# Tuning a minibinder against SPT4, swap by swap

The target was transcription elongation factor SPT4 from Debaryomyces hansenii.

Target sequence: MSARSERACMLCGIIQPFRKFVDFGCPNCESVLHFQDNEDNQVQDCTSPSFEGLVALGDETKSPGGERLRIDSFVAGLYAVKINGKLPPHIIGDLADQNISYRPRDGSAED

Starting binder: DEGYVAYYDKKYDIYIEIDFKYGYLIIYAPNKELFRKALNKADEIFYKYFGNDEEDKRKYKKLIKLMLKVR

The two are predicted to dock like this:
């Protein structure tokens, strides 16, 4: 079970306390989601306290394991297997403008 | 194939995957109590299949430590 203060980034899956997202942003997604440039509601909307399963990723990020989990270029850390929640539509639109396809990590058919 | 093992317990819905070639450990369980059981099972699996290699032990301990930091 997840700790209650921990949240998973809906885009990359990294798990860290809400306060770390606010203070330091997302280690993987800051150039895209800009948690530090926005109000706390960006973190509220783009991370989830509800997630299932844990992946501990070491210092090396490699496919095929990383690609199957869609973490093959991510920083070492702890990641959620399944995240309950989706990025808001306006954020998805912003990602599309940057040629980034968003695939929810909520266990939908693509997973 | 080397350094890879996957395990599923249908009774408890516990899934464990260890891949030292790619440096990750997956542990899934549906609740906190079963996650503790899954951690114990992961230790059992690790030492059964990889326990003779000191570098593998070092990698495994690092990965488990990451999971324990959030638990």
């Amino acid at each position: 079970m997840s700790a209650r203060s921990e949240r998973a980034c809906m885009l990359c899956g990294i798990i860290q306390p809400f306060r770390k997202f606010v203070d330091f942003g997302c280690p993987n997604c800051e150039s895209v989601l800009h948690f530090q440039d926005n109000e706390d509601n960006q973190v509220q909307d783009c991370t989830s306290p509800s997630f299932e399963g844990l992946v501990a990723l070491g210092d090396e990020t490699k496919s095929p394991g990383g690609e199957r989990l869609r973490i093959d270029s991510f920083v070492a850390g702890l990641y959620a297997v399944k995240i309950n929640g989706k990025l808001p539509p306006h954020i998805i639109g912003d990602l599309a403008d940057q040629n980034i396809s968003y695939r929810p990590r909520d266990g939908s058919a693509e997973d | 194939d080397e350094g890879y093992v996957a395990y599923y317990d249908k009774k408890y819905d516990i899934y464990i995957e260890i891949d030292f070639k790619y440096g990750y450990l997956i542990i899934y369980a549906p609740n906190k109590e079963l996650f503790r059981k899954a951690l114990n099972k992961a230790d059992e699996i690790f030492y059964k299949y990889f326990g003779n290699d000191e570098e593998d032990k070092r990698k495994y301990k690092k990965l488990i430590k990451l999971m324990l930091k959030v638990r």

All structures and binding outcomes here are computational predictions, and none has been measured.

## 1. V70M

The binder's V70, in its second helix, rested against target E6 and L78. With methionine there, the binder was predicted to bind slightly more strongly, and this became the best design so far. M70 kept those contacts and added target I15, F51 and L54, although binder M67 lost touch with L78. The longer side chain probably helped by reaching further across this mostly hydrophobic patch.

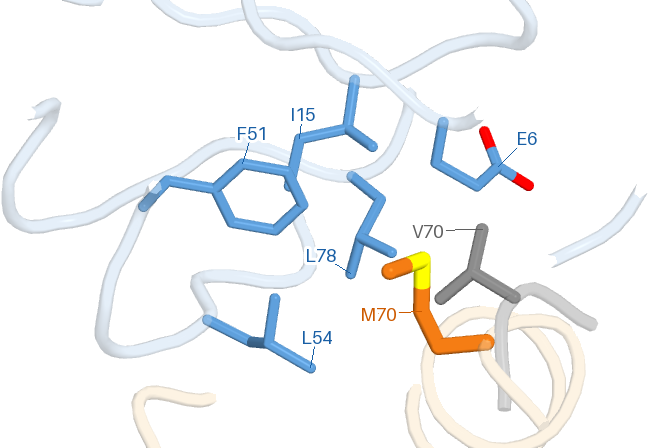
V70M, with the old side chain in gray, the new one in orange, and target E6, I15, F51, L54 and L78 in blue. Dashes in these pictures mark polar contacts in a single prediction; the text goes by what most predictions agree on, which may be fewer bonds.

## 2. Y24S

Y24, on the binder's third strand, packed against target L57. The swap to serine reduced predicted affinity. S24 only grazed target A56, L57 and S63, and the binder's second helix lost contacts, including the salt bridge from K62 to target D59. Serine was probably too small to cover the surface that tyrosine had.

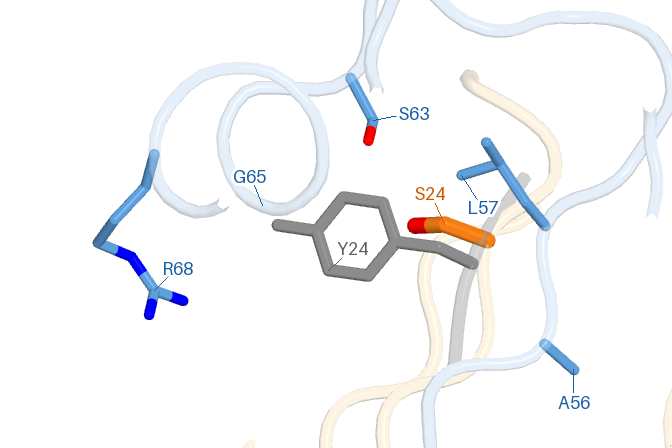
Y24S beside target A56, L57, S63, G65 and R68.

## 3. L66V

In the binder's second helix, L66 lay against target A56 and G77. The computed effect of valine was unfavorable. The binder could not be placed reliably on the target, so any explanation is tentative, but valine has less reach than leucine and suits a helix less well.

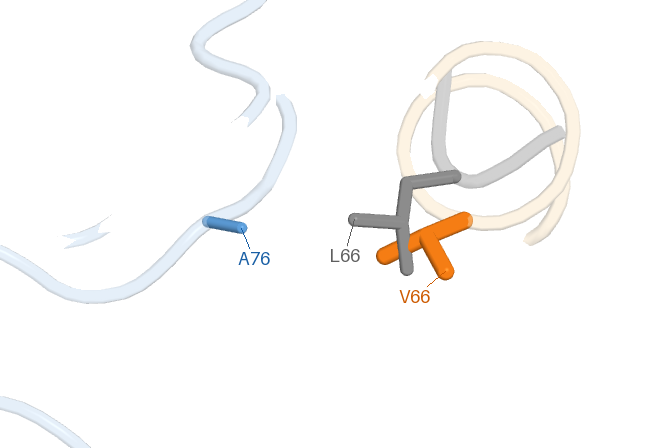
L66V near target A76, with the old binder laid onto the new pose.

## 4. Y22S and Y24N

The binder's loop residue Y22 touched target S63 and P64, while its Y24 touched target L57. With both replaced, predicted binding weakened. The binder sat differently, with S22 making a backbone hydrogen bond to target T61 and N24 hydrogen bonding to S63. These polar contacts apparently could not replace the aromatic packing, though neither swap can be blamed alone.

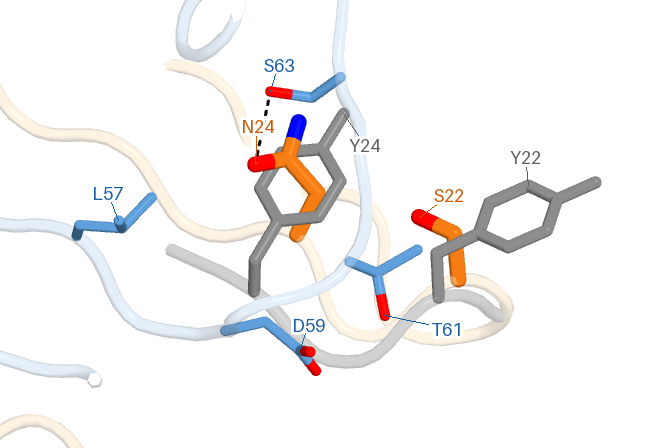
Y22S and Y24N near target L57, D59, T61 and S63, with the old binder laid onto the new pose.

## 5. L63D

L63, in the binder's second helix, covered target A56 and L57. Carrying aspartate instead, the binder was expected to bind less strongly. It shifted position, and D63 met target G58 and hydrogen bonded to the backbone of D59. A charged group was probably a poor match for the nonpolar surface that leucine had covered.

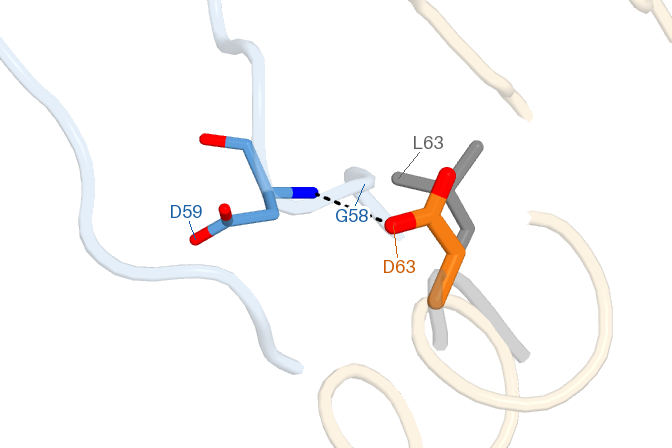
L63D near target G58 and D59, with the old binder laid onto the new pose.

## 6. Y24M

This design replaced binder Y24, which leaned on target L57, with methionine. The swap was roughly neutral for predicted affinity and was not kept. M24 packed against target V55 instead. Set beside the serine result, this suggests that the position needs some hydrophobic bulk, though not necessarily a ring.

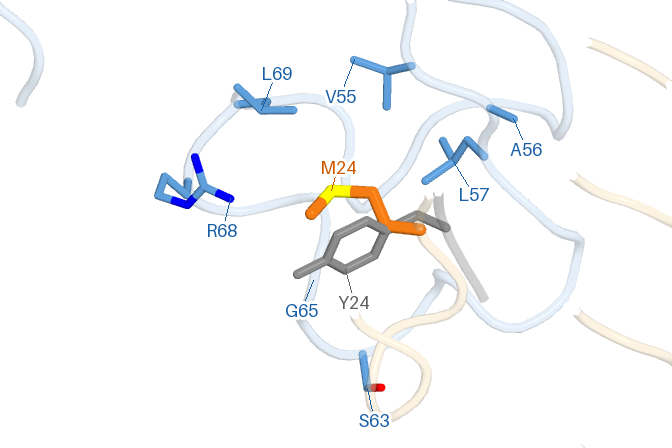
Y24M among target V55, A56, L57, S63, G65, R68 and L69.

## 7. F35E

F35, in the binder's first helix, touched target L54. Glutamate had little computed effect on binding, so F35 stayed. E35 still reached L54. Elsewhere, binder G23 lost its backbone hydrogen bond to target G58, while binder Y22 gained backbone bonds to target K62 and S63. The gains and losses may have cancelled.

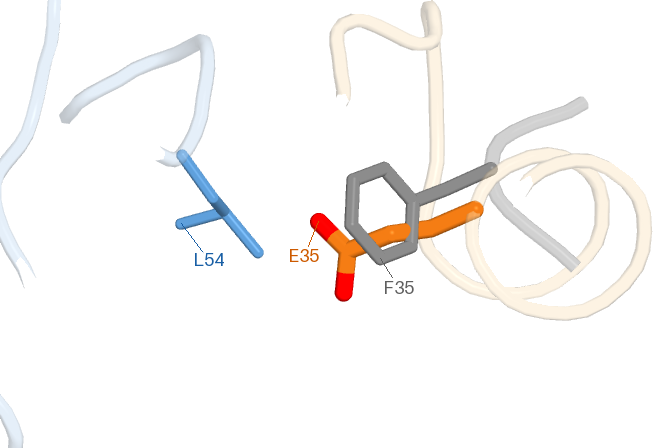
F35E next to target L54.

## 8. Y28F

On the binder's third strand, Y28 lay over target E52 and G53. For the phenylalanine variant, modelled binding strength held about steady, and the swap was left behind. F28 touched the same residues, suggesting that tyrosine's hydroxyl contributed little.

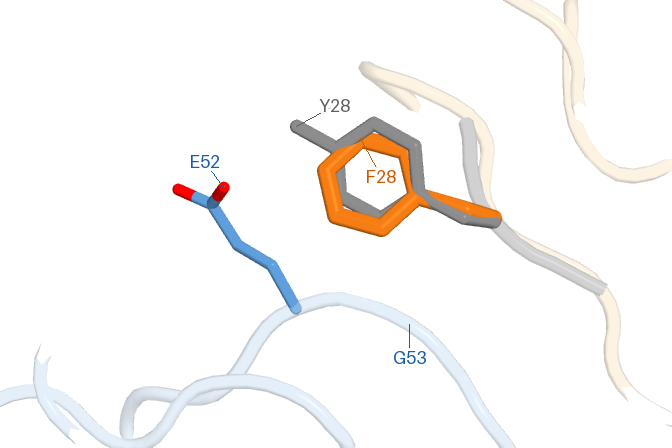
Y28F beside target E52 and G53.

## 9. K21H

K21 sat in a binder loop with no lasting target contact. With histidine there, the binder was predicted to bind less strongly. H21 also stayed clear of the target. Elsewhere, binder M70 lost target F51 and binder Y24 gained a hydrogen bond to target R68, but such mixed shifts do not explain the result.

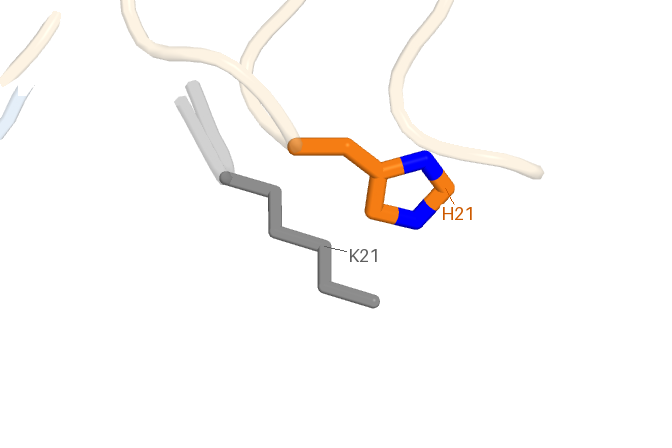
K21H, with no target residue close enough to draw.

## 10. M70N

Binder M70 spanned target E6, I15, F51, L54 and L78. Swapping it for asparagine left predicted affinity about the same, and methionine stayed. The binder docked differently, however, with N70 only brushing target residues such as I14, I15 and Q16. Methionine was evidently not essential, but the new placement makes this a poor test of asparagine on the original patch.

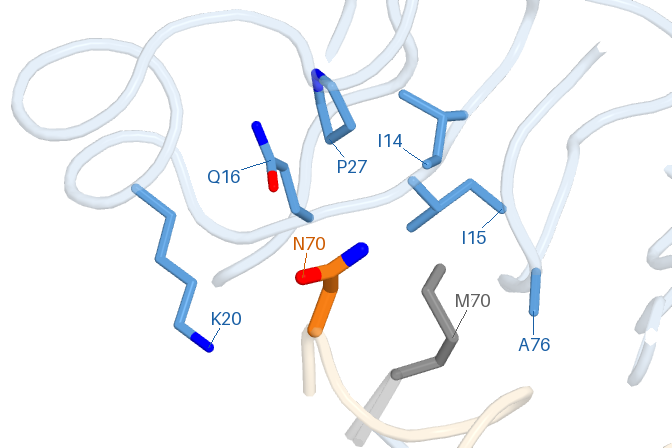
M70N near target I14, I15, Q16, K20, P27 and A76, with the old binder laid onto the new pose.

## 11. G3N

G3, in a loop near the binder's N-terminus, had no consistent partner on the target. The computed effect of asparagine was negligible, and it was not adopted. N3 found no partner either, as might be expected away from the interface.

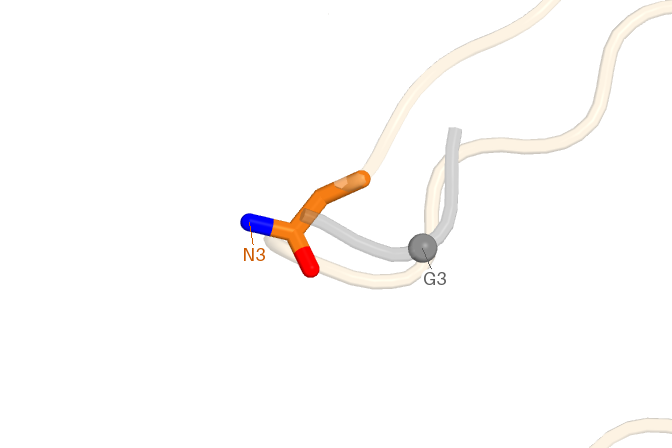
G3N, with no target residue near enough to show.

## 12. K62R and M70Y

In the binder's second helix, K62 formed a salt bridge with target D59, and M70 covered the patch around target F51. With both swapped, predicted binding stayed about level, so neither was kept. R62 made no stable contact, while Y70 packed against target F51, L54 and L78. The patch seems able to accept a ring, though the swaps could have offset each other.

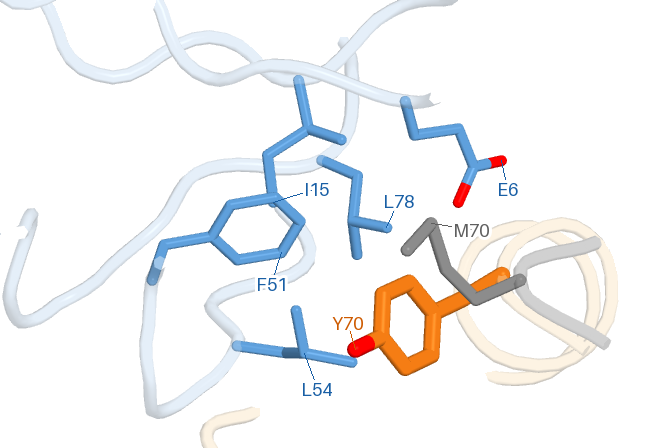
M70Y with target E6, I15, F51, L54 and L78.

## 13. G23H and M70R

G23, on the binder's third strand, shared a backbone hydrogen bond with target G58, while binder M70 lay on the hydrophobic patch beside target E6. Bearing both swaps, the binder was predicted to bind about as strongly as before, and neither was carried forward. H23 kept the backbone bond and added hydrogen bonds to target D59. R70 formed a salt bridge with E6 while still packing against target F51, L54 and L78. The cost of stripping water from these polar groups, and the loss of binder K62's salt bridge, may have balanced the gains.

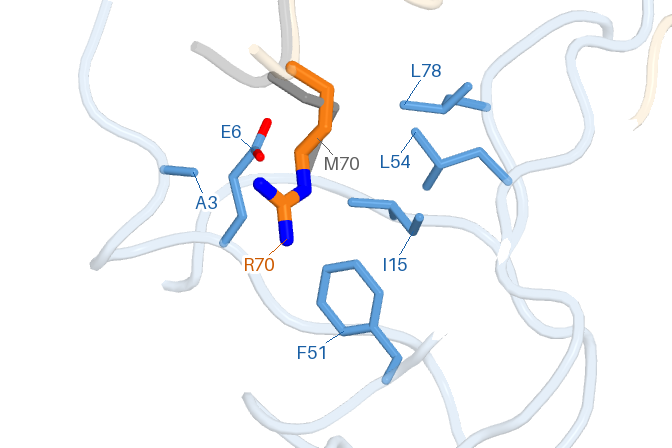
M70R with target A3, E6, I15, F51, L54 and L78.

## 14. I26M

I26, on the binder's third strand, nestled against target V55 and L69. Methionine was about neutral for modelled affinity and was dropped. M26 kept V55 and traded L69 for target V81, plausibly exchanging one hydrophobic contact for a comparable one.

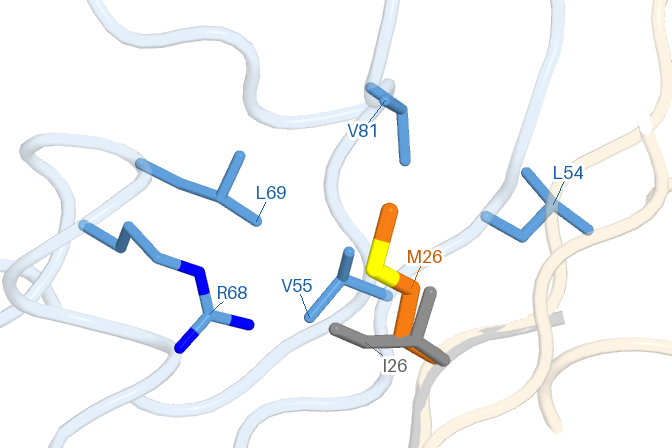
I26M among target L54, V55, R68, L69 and V81.

## 15. F20L and K69R

Neither F20, in a binder loop, nor K69, in its second helix, engaged the target consistently. The predicted effect of swapping both was strongly favorable, and they joined V70M in the best design so far.

L20 still made no lasting contact. R69 formed a salt bridge with target E6, hydrogen bonded to the backbone of target I15 and packed against target L78. Arginine's broad, charged tip can engage several partners at once, which makes it the likelier cause, but neither swap was tried alone.

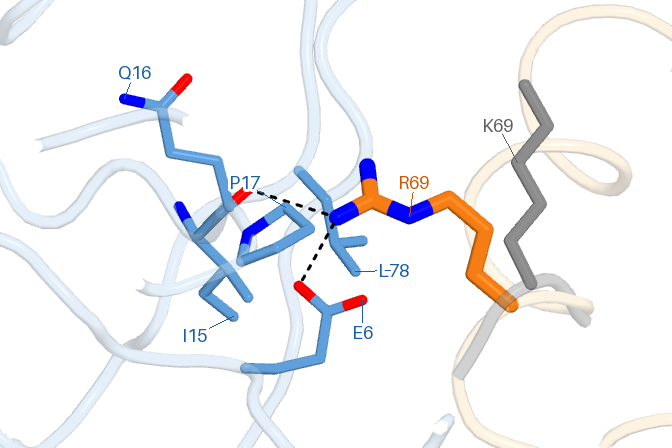
K69R with target E6, I15, Q16, P17 and L78.

## 16. K32Q

K32, in the binder's first helix, had no regular contact with the target. For the glutamine variant, predicted binding strength grew slightly, and the swap was kept. Q32 only skimmed target M1. Elsewhere, binder Y24 gained a hydrogen bond to target R68, binder I26 packed against target L69, and binder E55 no longer sat near the like-charged target E60. The small benefit may therefore have been indirect.

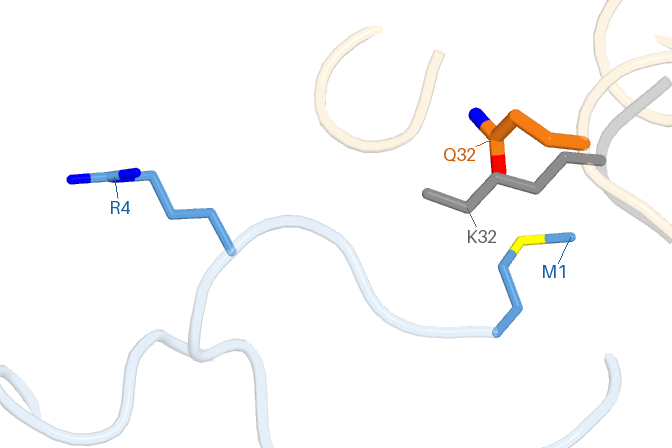
K32Q near target M1 and R4.

## The final design and what SPT4 wants

The best design overall carried F20L, K32Q, K69R and V70M. It was predicted to bind far better than the starting binder, with a confidently modelled interface.

Final binder: DEGYVAYYDKKYDIYIEIDLKYGYLIIYAPNQELFRKALNKADEIFYKYFGNDEEDKRKYKKLIKLMLRMR

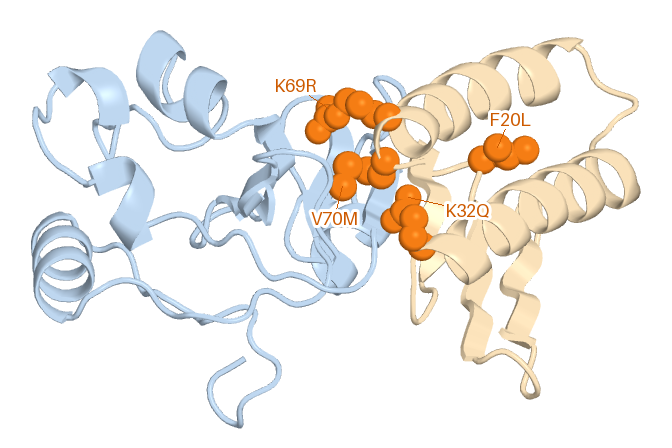
The final complex, with the target in pale blue, the binder in pale orange and the side chains that differ from the start as orange spheres.

The predictions favor a binder that pairs a strand with the target's backbone: binder G23, L25 and I27 hydrogen bonded to target G58, A56 and L54. Along that strand, they favor a sizeable, largely nonpolar side chain at 24, and accept isoleucine or methionine at 26 and tyrosine or phenylalanine at 28.

Beside the strand, they favor a hydrophobic helix face, with binder L63, L66 and M67 covering target L54 to L57, G77 and L78. Binder position 70 was more forgiving, with methionine slightly ahead of valine. Around this core, the final model matched charges: binder E17 with target R68, binder R58 and K62 with target E60, and binder R69 with target E6. That last arginine, together with F20L, came with the largest predicted gain.

The predictions argue against small polar replacements for binder Y24, alone or along with Y22, and against aspartate at 63, valine at 66 and, for unclear reasons, histidine at 21. Extra hydrogen bonds did not guarantee better predicted binding, and the favored design added its polar contacts while keeping the hydrophobic core in place.